# Exploring substitutions in a minibinder for a DUF3139 domain-containing protein

The target is a DUF3139 domain-containing protein from Dysgonomonas.

Target sequence: MSNRRNRSTRGIFTLCLIAALLYISYQRFWYTEEEKITMFYEDNRFSFELLKDKISTSSEDEDLRIIDSLKKKLSVRRYWITYDTEDTAIIHLNVDFENYIPPFEYRYCVKGLEESENKEGPTLKKLNDNWGIFR

Starting binder sequence: DPLNIIINILWIIAILLALADGEYILALIALILFIIHNIQWKIIKKKYDKEKEAYEKYYDIIKGGYGIISDKDYEENRKRARKYMDDFYNQ

Here is the predicted structure of the unmutated complex.
Amino acid sequence: MSNRRNRSTRGIFTLCLIAALLYISYQRFWYTEEEKITMFYEDNRFSFELLKDKISTSSEDEDLRIIDSLKKKLSVRRYWITYDTEDTAIIHLNVDFENYIPPFEYRYCVKGLEESENKEGPTLKKLNDNWGIFR
Amino acid sequence: DPLNIIINILWIIAILLALADGEYILALIALILFIIHNIQWKIIKKKYDKEKEAYEKYYDIIKGGYGIISDKDYEENRKRARKYMDDFYNQ
Repeated sequence: MSNRRNRSTRGIFTLCLIAALLYISYQRFWYTEEEKITMFYEDNRFSFELLKDKISTSSEDEDLRIIDSLKKKLSVRRYWITYDTEDTAIIHLNVDFENYIPPFEYRYCVKGLEESENKEGPTLKKLNDNWGIFR
Repeated sequence: DPLNIIINILWIIAILLALADGEYILALIALILFIIHNIQWKIIKKKYDKEKEAYEKYYDIIKGGYGIISDKDYEENRKRARKYMDDFYNQ
């Protein structure tokens, strides 16, 4: 009778579906927020460096279009610059992935992260000598 | 969240399939996990909404986003905005 075989097959299918749902439902929690933000920087390091350079030197319409494209790619909502004696000191990149990770900032600190911490509070996570995560 | 809605519909379908198969222990376990999943998501969304709102108030306090040289009023606004955000996280 195919009914017993169909019940066993359906039972296995139902179990696999529940296992897949568990995997999908909890996959988002396998990395901490800090780990995800760090991995996003590392995966897009070239784009962050290019955005920083274009913001620092932008004076042309082409540069503004490149900045807008990189902002969209990197989920940068807004940026601004802190100056020290008319020289760029800190570039602030406000990032909102529009998901479960709350908004935060990547900061590029020309003179190093310690100078930013003195002005703007402690770094949540140091990425390298000049880049950090702030909230 | 459209993705979370789809996941919840699939959970309900899976629970109904387990009940139809006569797998009542599996259905109970799936129901408990489904409830835990939704509680965790509500907590996360509430945290995200609160922090996003706090960040928007931070931004409203400062005049940033123009990429221009700071003046004295701008620096004072940034200090106030930083204090607001620090107070938010130190609650």

All structures and binding effects described here are computed predictions, not measurements.

## Design 1: Leu17Asn

Leu17, in the binder's first helix, only grazes the target's Phe13, Thr14 and Leu17. The predicted effect of Leu17Asn on binding is neutral, so the starting sequence remains the current lead. The asparagine rests against target Arg10 and Thr14, while binder Asp21 loses its hydrogen bond to Thr14. The gains and losses may simply cancel.

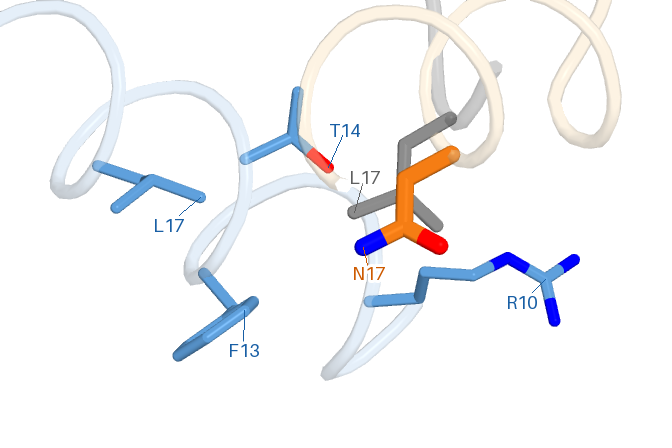
Leu17Asn, with the old side chain in gray, the new one in orange, and target Arg10, Phe13, Thr14 and Leu17 in blue. In every panel, a dashed line is a polar contact in that particular model; the text counts only contacts that most of the models share.

## Design 2: Leu17Val and Asp21Ser

Binder Leu17 now changes along with Asp21, which forms a salt bridge with target Arg10 and a hydrogen bond with Thr14. If I had to sum up the prediction in a word, it'd be better, and the pair becomes the current lead. Valine meets target Leu17, serine stays against Arg10, and binder Glu23 gains contacts with target Thr14 and the Gly11 backbone. Smaller side chains may let this region settle differently, though neither substitution can be credited alone.

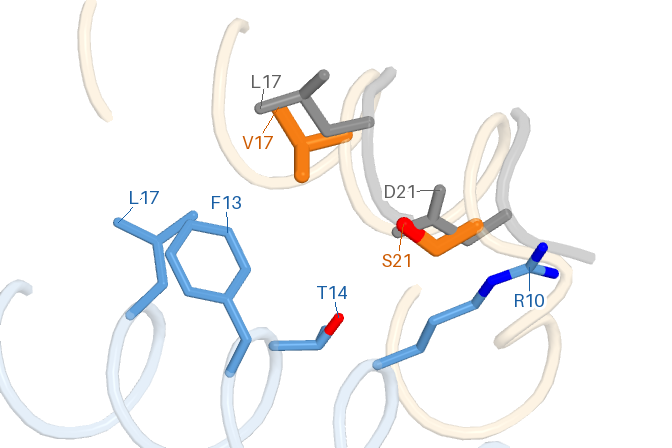
Leu17Val and Asp21Ser near target Arg10, Phe13, Thr14 and Leu17, with the old binder overlaid on the new pose.

## Design 3: Glu56Asp

Glu56, in the binder's second helix, forms salt bridges with target Arg77 and Arg78. My note on Glu56Asp reads: predicted to be a better binder. It joins the current lead.

The shorter acid keeps only the Arg77 bridge and sits near the like-charged target Asp96. Binder Tyr55 and Tyr59 also rearrange their contacts, but nothing here clearly explains the gain.

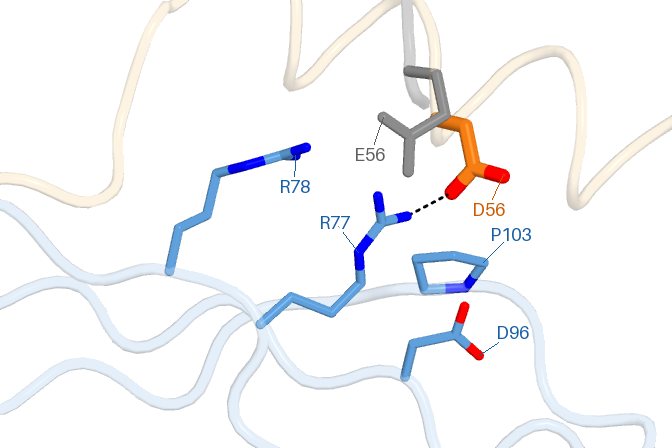
Glu56Asp beside target Arg77, Arg78, Asp96 and Pro103.

## Design 4: Ile44Val

Binder Ile44, in the second helix, leans on target Phe29. The computed effect of Ile44Val is neutral, and the current lead stands. Valine touches both Phe29 and Tyr100 on the target, suggesting that this aromatic patch accepts either branched hydrophobic residue.

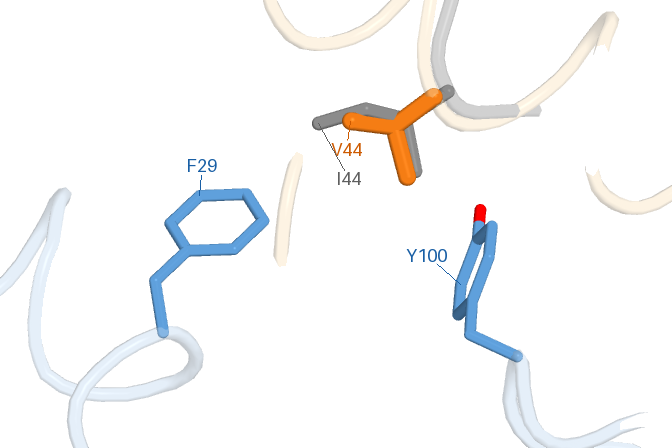
Ile44Val with target Phe29 and Tyr100.

## Design 5: Leu10Arg and Tyr55Asn

Binder Leu10, in the first helix, contacts target Leu21, while Tyr55 in the second lies against target Pro102, Pro103 and Arg135. In short, predicted binding is far worse, and neither substitution is kept.

The arginine only skims target Leu21 and Ile24. The asparagine hydrogen-bonds to target Arg77 and Asn94 but retains only Pro103 of its former partners. Both replace nonpolar surface with polar groups, and either could account for the drop.

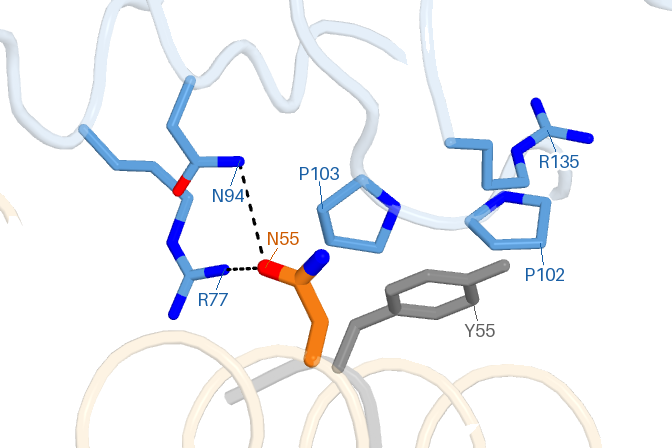
Tyr55Asn among target Arg77, Asn94, Pro102, Pro103 and Arg135.

## Design 6: Asp1His and Ile68Met

The binder's N-terminal Asp1 forms a salt bridge with target Arg28 and a hydrogen bond with Tyr100. Ile68, in a binder loop, touches target Ile81 and Asp84. This pair goes down as a much worse predicted binder than the current lead.

Histidine contacts target Glu98 instead, and methionine finds no lasting partner. The cost could come from the lost charge pair, the lost loop packing or both.

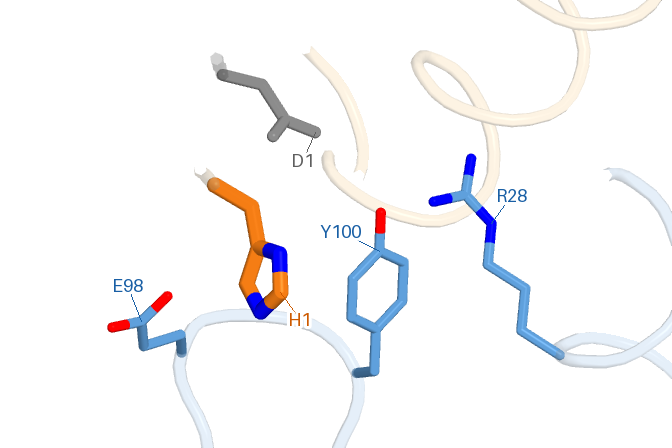
Asp1His with target Arg28, Glu98 and Tyr100.

## Design 7: Tyr55Ile

Here binder Tyr55, the ring against target Pro102, Pro103 and Arg135, changes alone. The modelled effect on binding is negative, so tyrosine stays. Isoleucine reaches only Pro103. Hydrophobicity alone seems insufficient, perhaps because a broad aromatic face suits proline rings and reaches farther.

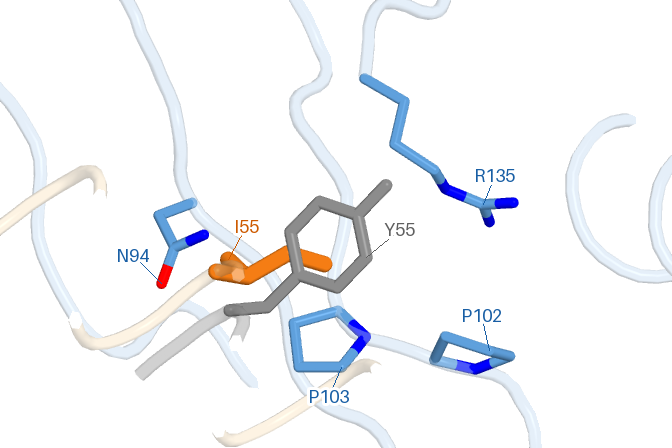
Tyr55Ile near target Asn94, Pro102, Pro103 and Arg135.

## Design 8: Tyr48Arg and Arg82Leu

Binder Tyr48, in the second helix, rests on target Tyr100 and Ile101. Arg82, in the binder's third helix, hydrogen-bonds to the backbone of target Arg135. Summed up briefly, the prediction is far worse than for the current lead.

The new arginine pairs with target Glu33 and keeps Tyr100 but loses Ile101, while leucine makes no stable contact. The added salt bridge apparently cannot cover what the two substitutions give up.

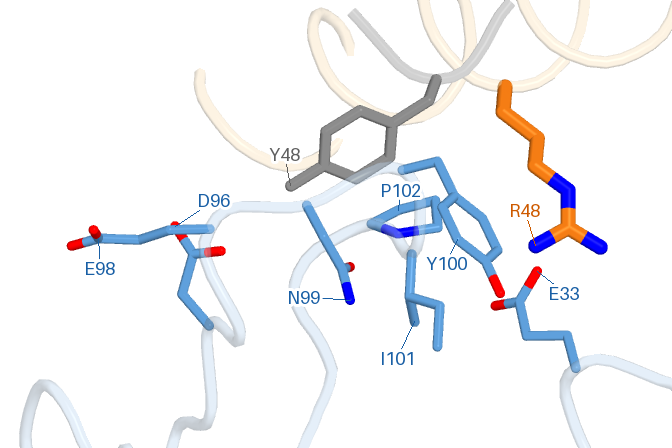
Tyr48Arg with target Glu33 and loop residues including Tyr100 and Ile101.

## Design 9: Leu3His and Ala18Glu

In the binder's first helix, Leu3 lies against target Arg28 and Ala18 brushes Thr14. I'd annotate this prediction as probably a neutral change, leaving the current lead in place. Histidine lets go of the target, while glutamate reaches target Thr14 and Ile18. Contact gained at one end of the helix may offset contact lost elsewhere.

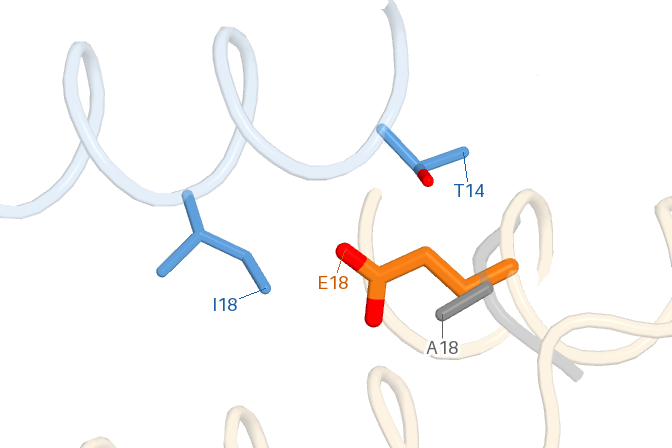
Ala18Glu beside target Thr14 and Ile18.

## Design 10: Trp11Tyr and Gly64Asp

Trp11, in the binder's first helix, covers target Ile18, Leu21 and Leu22 and hydrogen-bonds to Ser25. Binder loop residue Gly64 lightly touches target Arg78 and Trp80. The predicted effect is strongly negative, and the pair is dropped.

Tyrosine preserves the hydrogen bond and the Leu21 contact but misses Ile18 and Leu22. Aspartate has no consistent partner. The smaller ring may cover too little hydrophobic surface, or the loop may need glycine's flexibility.

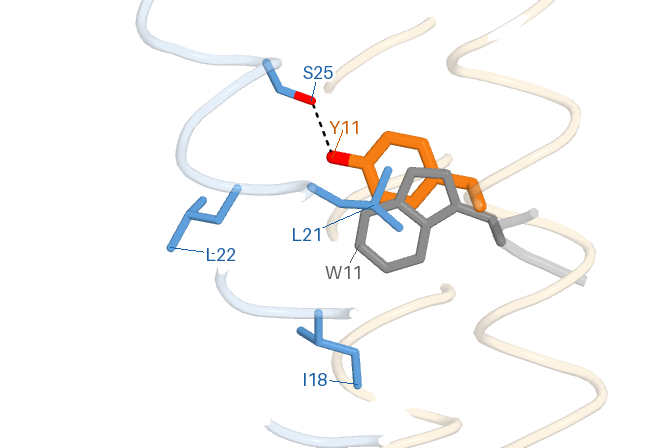
Trp11Tyr against target Ile18, Leu21, Leu22 and Ser25.

## Design 11: Leu3Asp and Asp56Trp

Binder Leu3 touches target Arg28, and binder Asp56 pairs with target Arg77 near Asp96. In a word, expected binding is worse, so the current lead holds.

The new aspartate at position 3 does not engage the target. Tryptophan spreads over target Arg77, Arg78, Asn94 and Pro103 but cannot form a salt bridge. That charge pair may matter more than bulk, although the change at position 3 clouds the comparison.

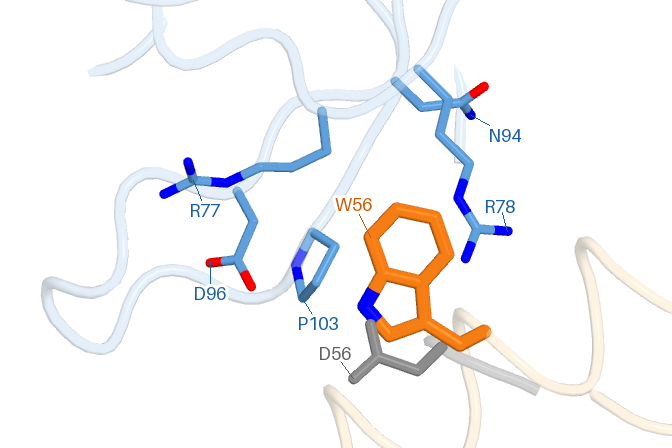
Asp56Trp among target Arg77, Arg78, Asn94, Asp96 and Pro103.

## Design 12: Tyr48Trp and Arg82Leu

This design revisits binder Tyr48, on target Tyr100 and Ile101, and binder Arg82, bonded to the target's Arg135 backbone. My annotation: probably a worse binder than the current lead, by prediction.

Tryptophan keeps the tyrosine's partners and adds target Glu98 and Asn99, while leucine again sits idle. The decline is milder than in design 8, which shares Arg82Leu, suggesting that position 48 prefers an aromatic residue to arginine.

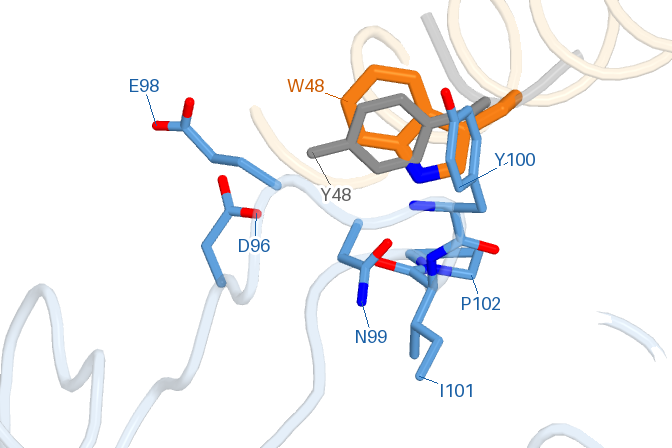
Tyr48Trp beside target Asp96 and Glu98 through Pro102.

## Design 13: Asp1Ser and Tyr48Trp

The same swap of binder Tyr48 now accompanies a change to Asp1, the partner of target Arg28 and Tyr100. The computed effect on binding is negative, and the current lead is unchanged.

Serine holds no lasting contact. Tryptophan touches target Glu98, Tyr100 and Ile101 and hydrogen-bonds to the Ile101 backbone. Losing the terminal salt bridge is a plausible cause, but Tyr48Trp may also contribute.

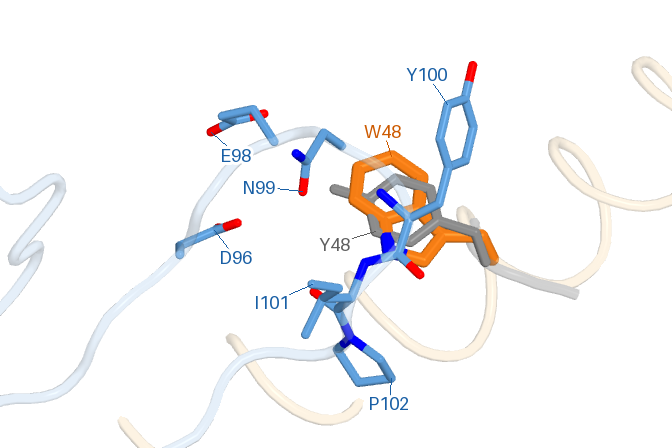
Tyr48Trp with target loop residues including Glu98, Tyr100 and Ile101.

## Design 14: Gly65Ile

Gly65, in the loop after the binder's second helix, makes glancing contact with target Arg78, Tyr79 and Trp80. My one-word summary of the prediction is worse, so glycine stays. Isoleucine finds no stable partner, and the binder shifts on the target, altering contacts as far away as its own Leu3. A bulky, branched residue probably fits this loop's shape poorly.

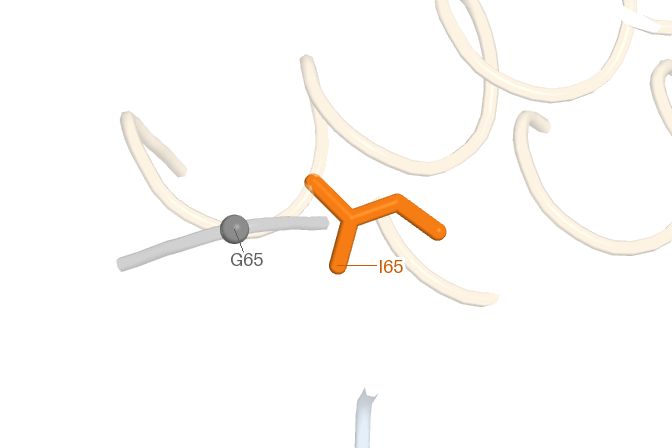
Gly65Ile, with the old binder overlaid on the new pose.

## Design 15: Tyr66Asp

Next along the binder loop, Tyr66 scarcely reaches target Tyr79. The note on Tyr66Asp: expected to bind better. It enters the current lead alongside Leu17Val, Asp21Ser and Glu56Asp.

Aspartate forms a salt bridge with target Lys71, nestles against Arg78 and Tyr79, and hydrogen-bonds to the Tyr79 backbone. The backbones of binder Lys63 and Gly67 gain hydrogen bonds to target Arg78 and Tyr79, respectively, and binder Asp60 pairs with target Arg77. A small acid seems to help the loop dock along this positively charged stretch.

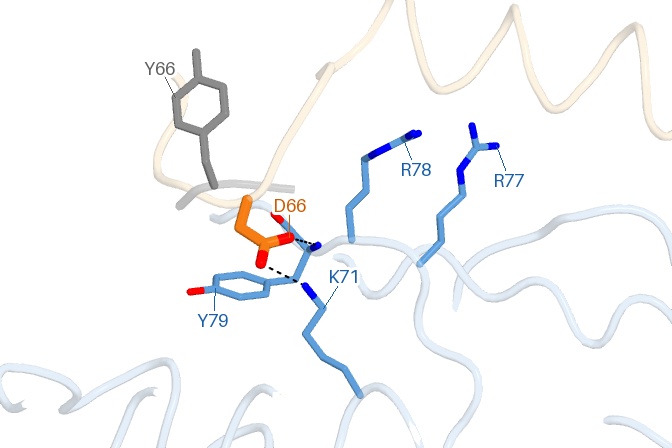
Tyr66Asp with target Lys71, Arg77, Arg78 and Tyr79.

## Design 16: Tyr59Met

Tyr59, in the binder's second helix, sits among target Trp80, Asn94, Pro103 and Phe104. The predicted effect of Tyr59Met is strongly negative, and it is not kept. Methionine retains Trp80 and Asn94 but trades the others for target Glu105, and binder Asp60 loses its bridge to target Arg77. A flexible chain probably cannot fill this site as a rigid ring does.

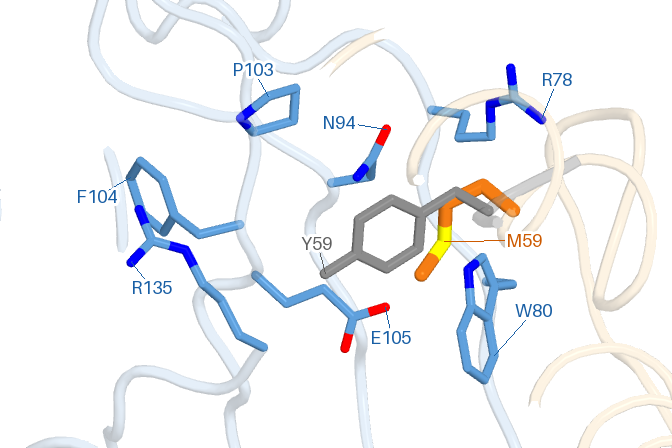
Tyr59Met among target residues including Trp80, Asn94, Pro103, Phe104 and Glu105.

## Design 17: Asn4Tyr and Tyr74Gly

Asn4, in the binder's first helix, hydrogen-bonds to target Arg28. Tyr74, in its third, contacts target Trp80, Thr82 and His92 and hydrogen-bonds to Glu120. Put briefly, modelled binding is far worse than the current lead's.

The new tyrosine only grazes Arg28, and glycine keeps none of the old ring's contacts. Removing such a well-connected side chain is the likelier cause, though the two effects cannot be separated.

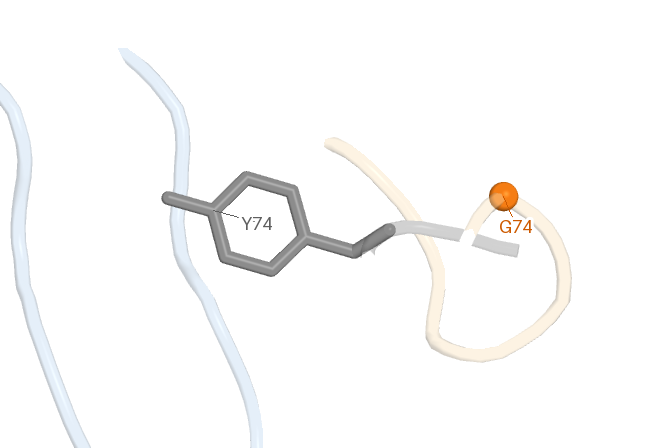
Tyr74Gly, with the old binder superimposed on the new pose.

## Design 18: Asp56His and Ile69Lys

Binder Asp56 pairs with target Arg77. Ile69, in the binder loop, rests on target Trp80 and shares a backbone hydrogen bond with Ile81. I'd label the pair a worse predicted binder, and the current lead stays.

Histidine hydrogen-bonds to target Asp96 and touches Pro103 but gives up the salt bridge, while lysine loses the isoleucine's hold on the strand. Relieving the repulsion with Asp96 apparently does not repay these losses.

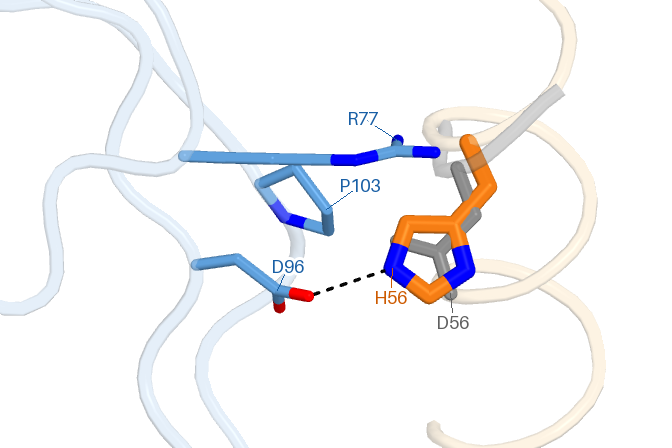
Asp56His beside target Arg77, Asp96 and Pro103.

## The overall lead: Leu17Val, Asp21Ser, Glu56Asp and Tyr66Asp

Design 15 ranks highest in the series. It is predicted to bind far better than the starting sequence, and its interface is modelled with confidence.

Final binder sequence: DPLNIIINILWIIAILVALASGEYILALIALILFIIHNIQWKIIKKKYDKEKEAYDKYYDIIKGGDGIISDKDYEENRKRARKYMDDFYNQ

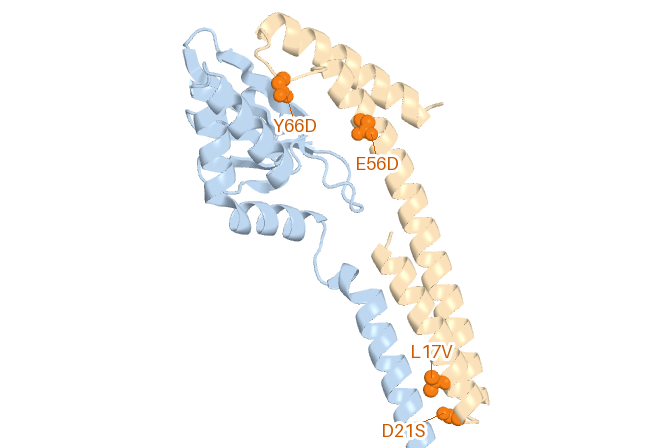
The final complex, with the target in pale blue, the binder in pale orange, and side chains that differ from the start as orange spheres.

## What this target wants from a binder

The predictions favor aromatic side chains at the binder's main packing sites. The clearest cases are Tyr55 near target Pro103 and Tyr59 near target Trp80, where single nonaromatic replacements lower predicted binding. Paired substitutions also point, less directly, to binder Trp11 on the target's hydrophobic helix, Tyr48 on the target's Tyr100 loop, and Tyr74 between target Trp80 and Glu120.

They also favor short acids facing basic residues: binder Asp56 at target Arg77, Asp66 at target Lys71, and possibly Asp1 at target Arg28. The binder loop appears to do best with glycine at 65, and perhaps with Gly64, Ile68 and Ile69 intact. Binder Val17 and Ser21 are favored as a pair, while position 44 accepts isoleucine or valine.

The predictions argue against removing well-packed rings, adding bulk at binder position 65, or assuming that a new salt bridge or a larger side chain will make up for contacts lost elsewhere.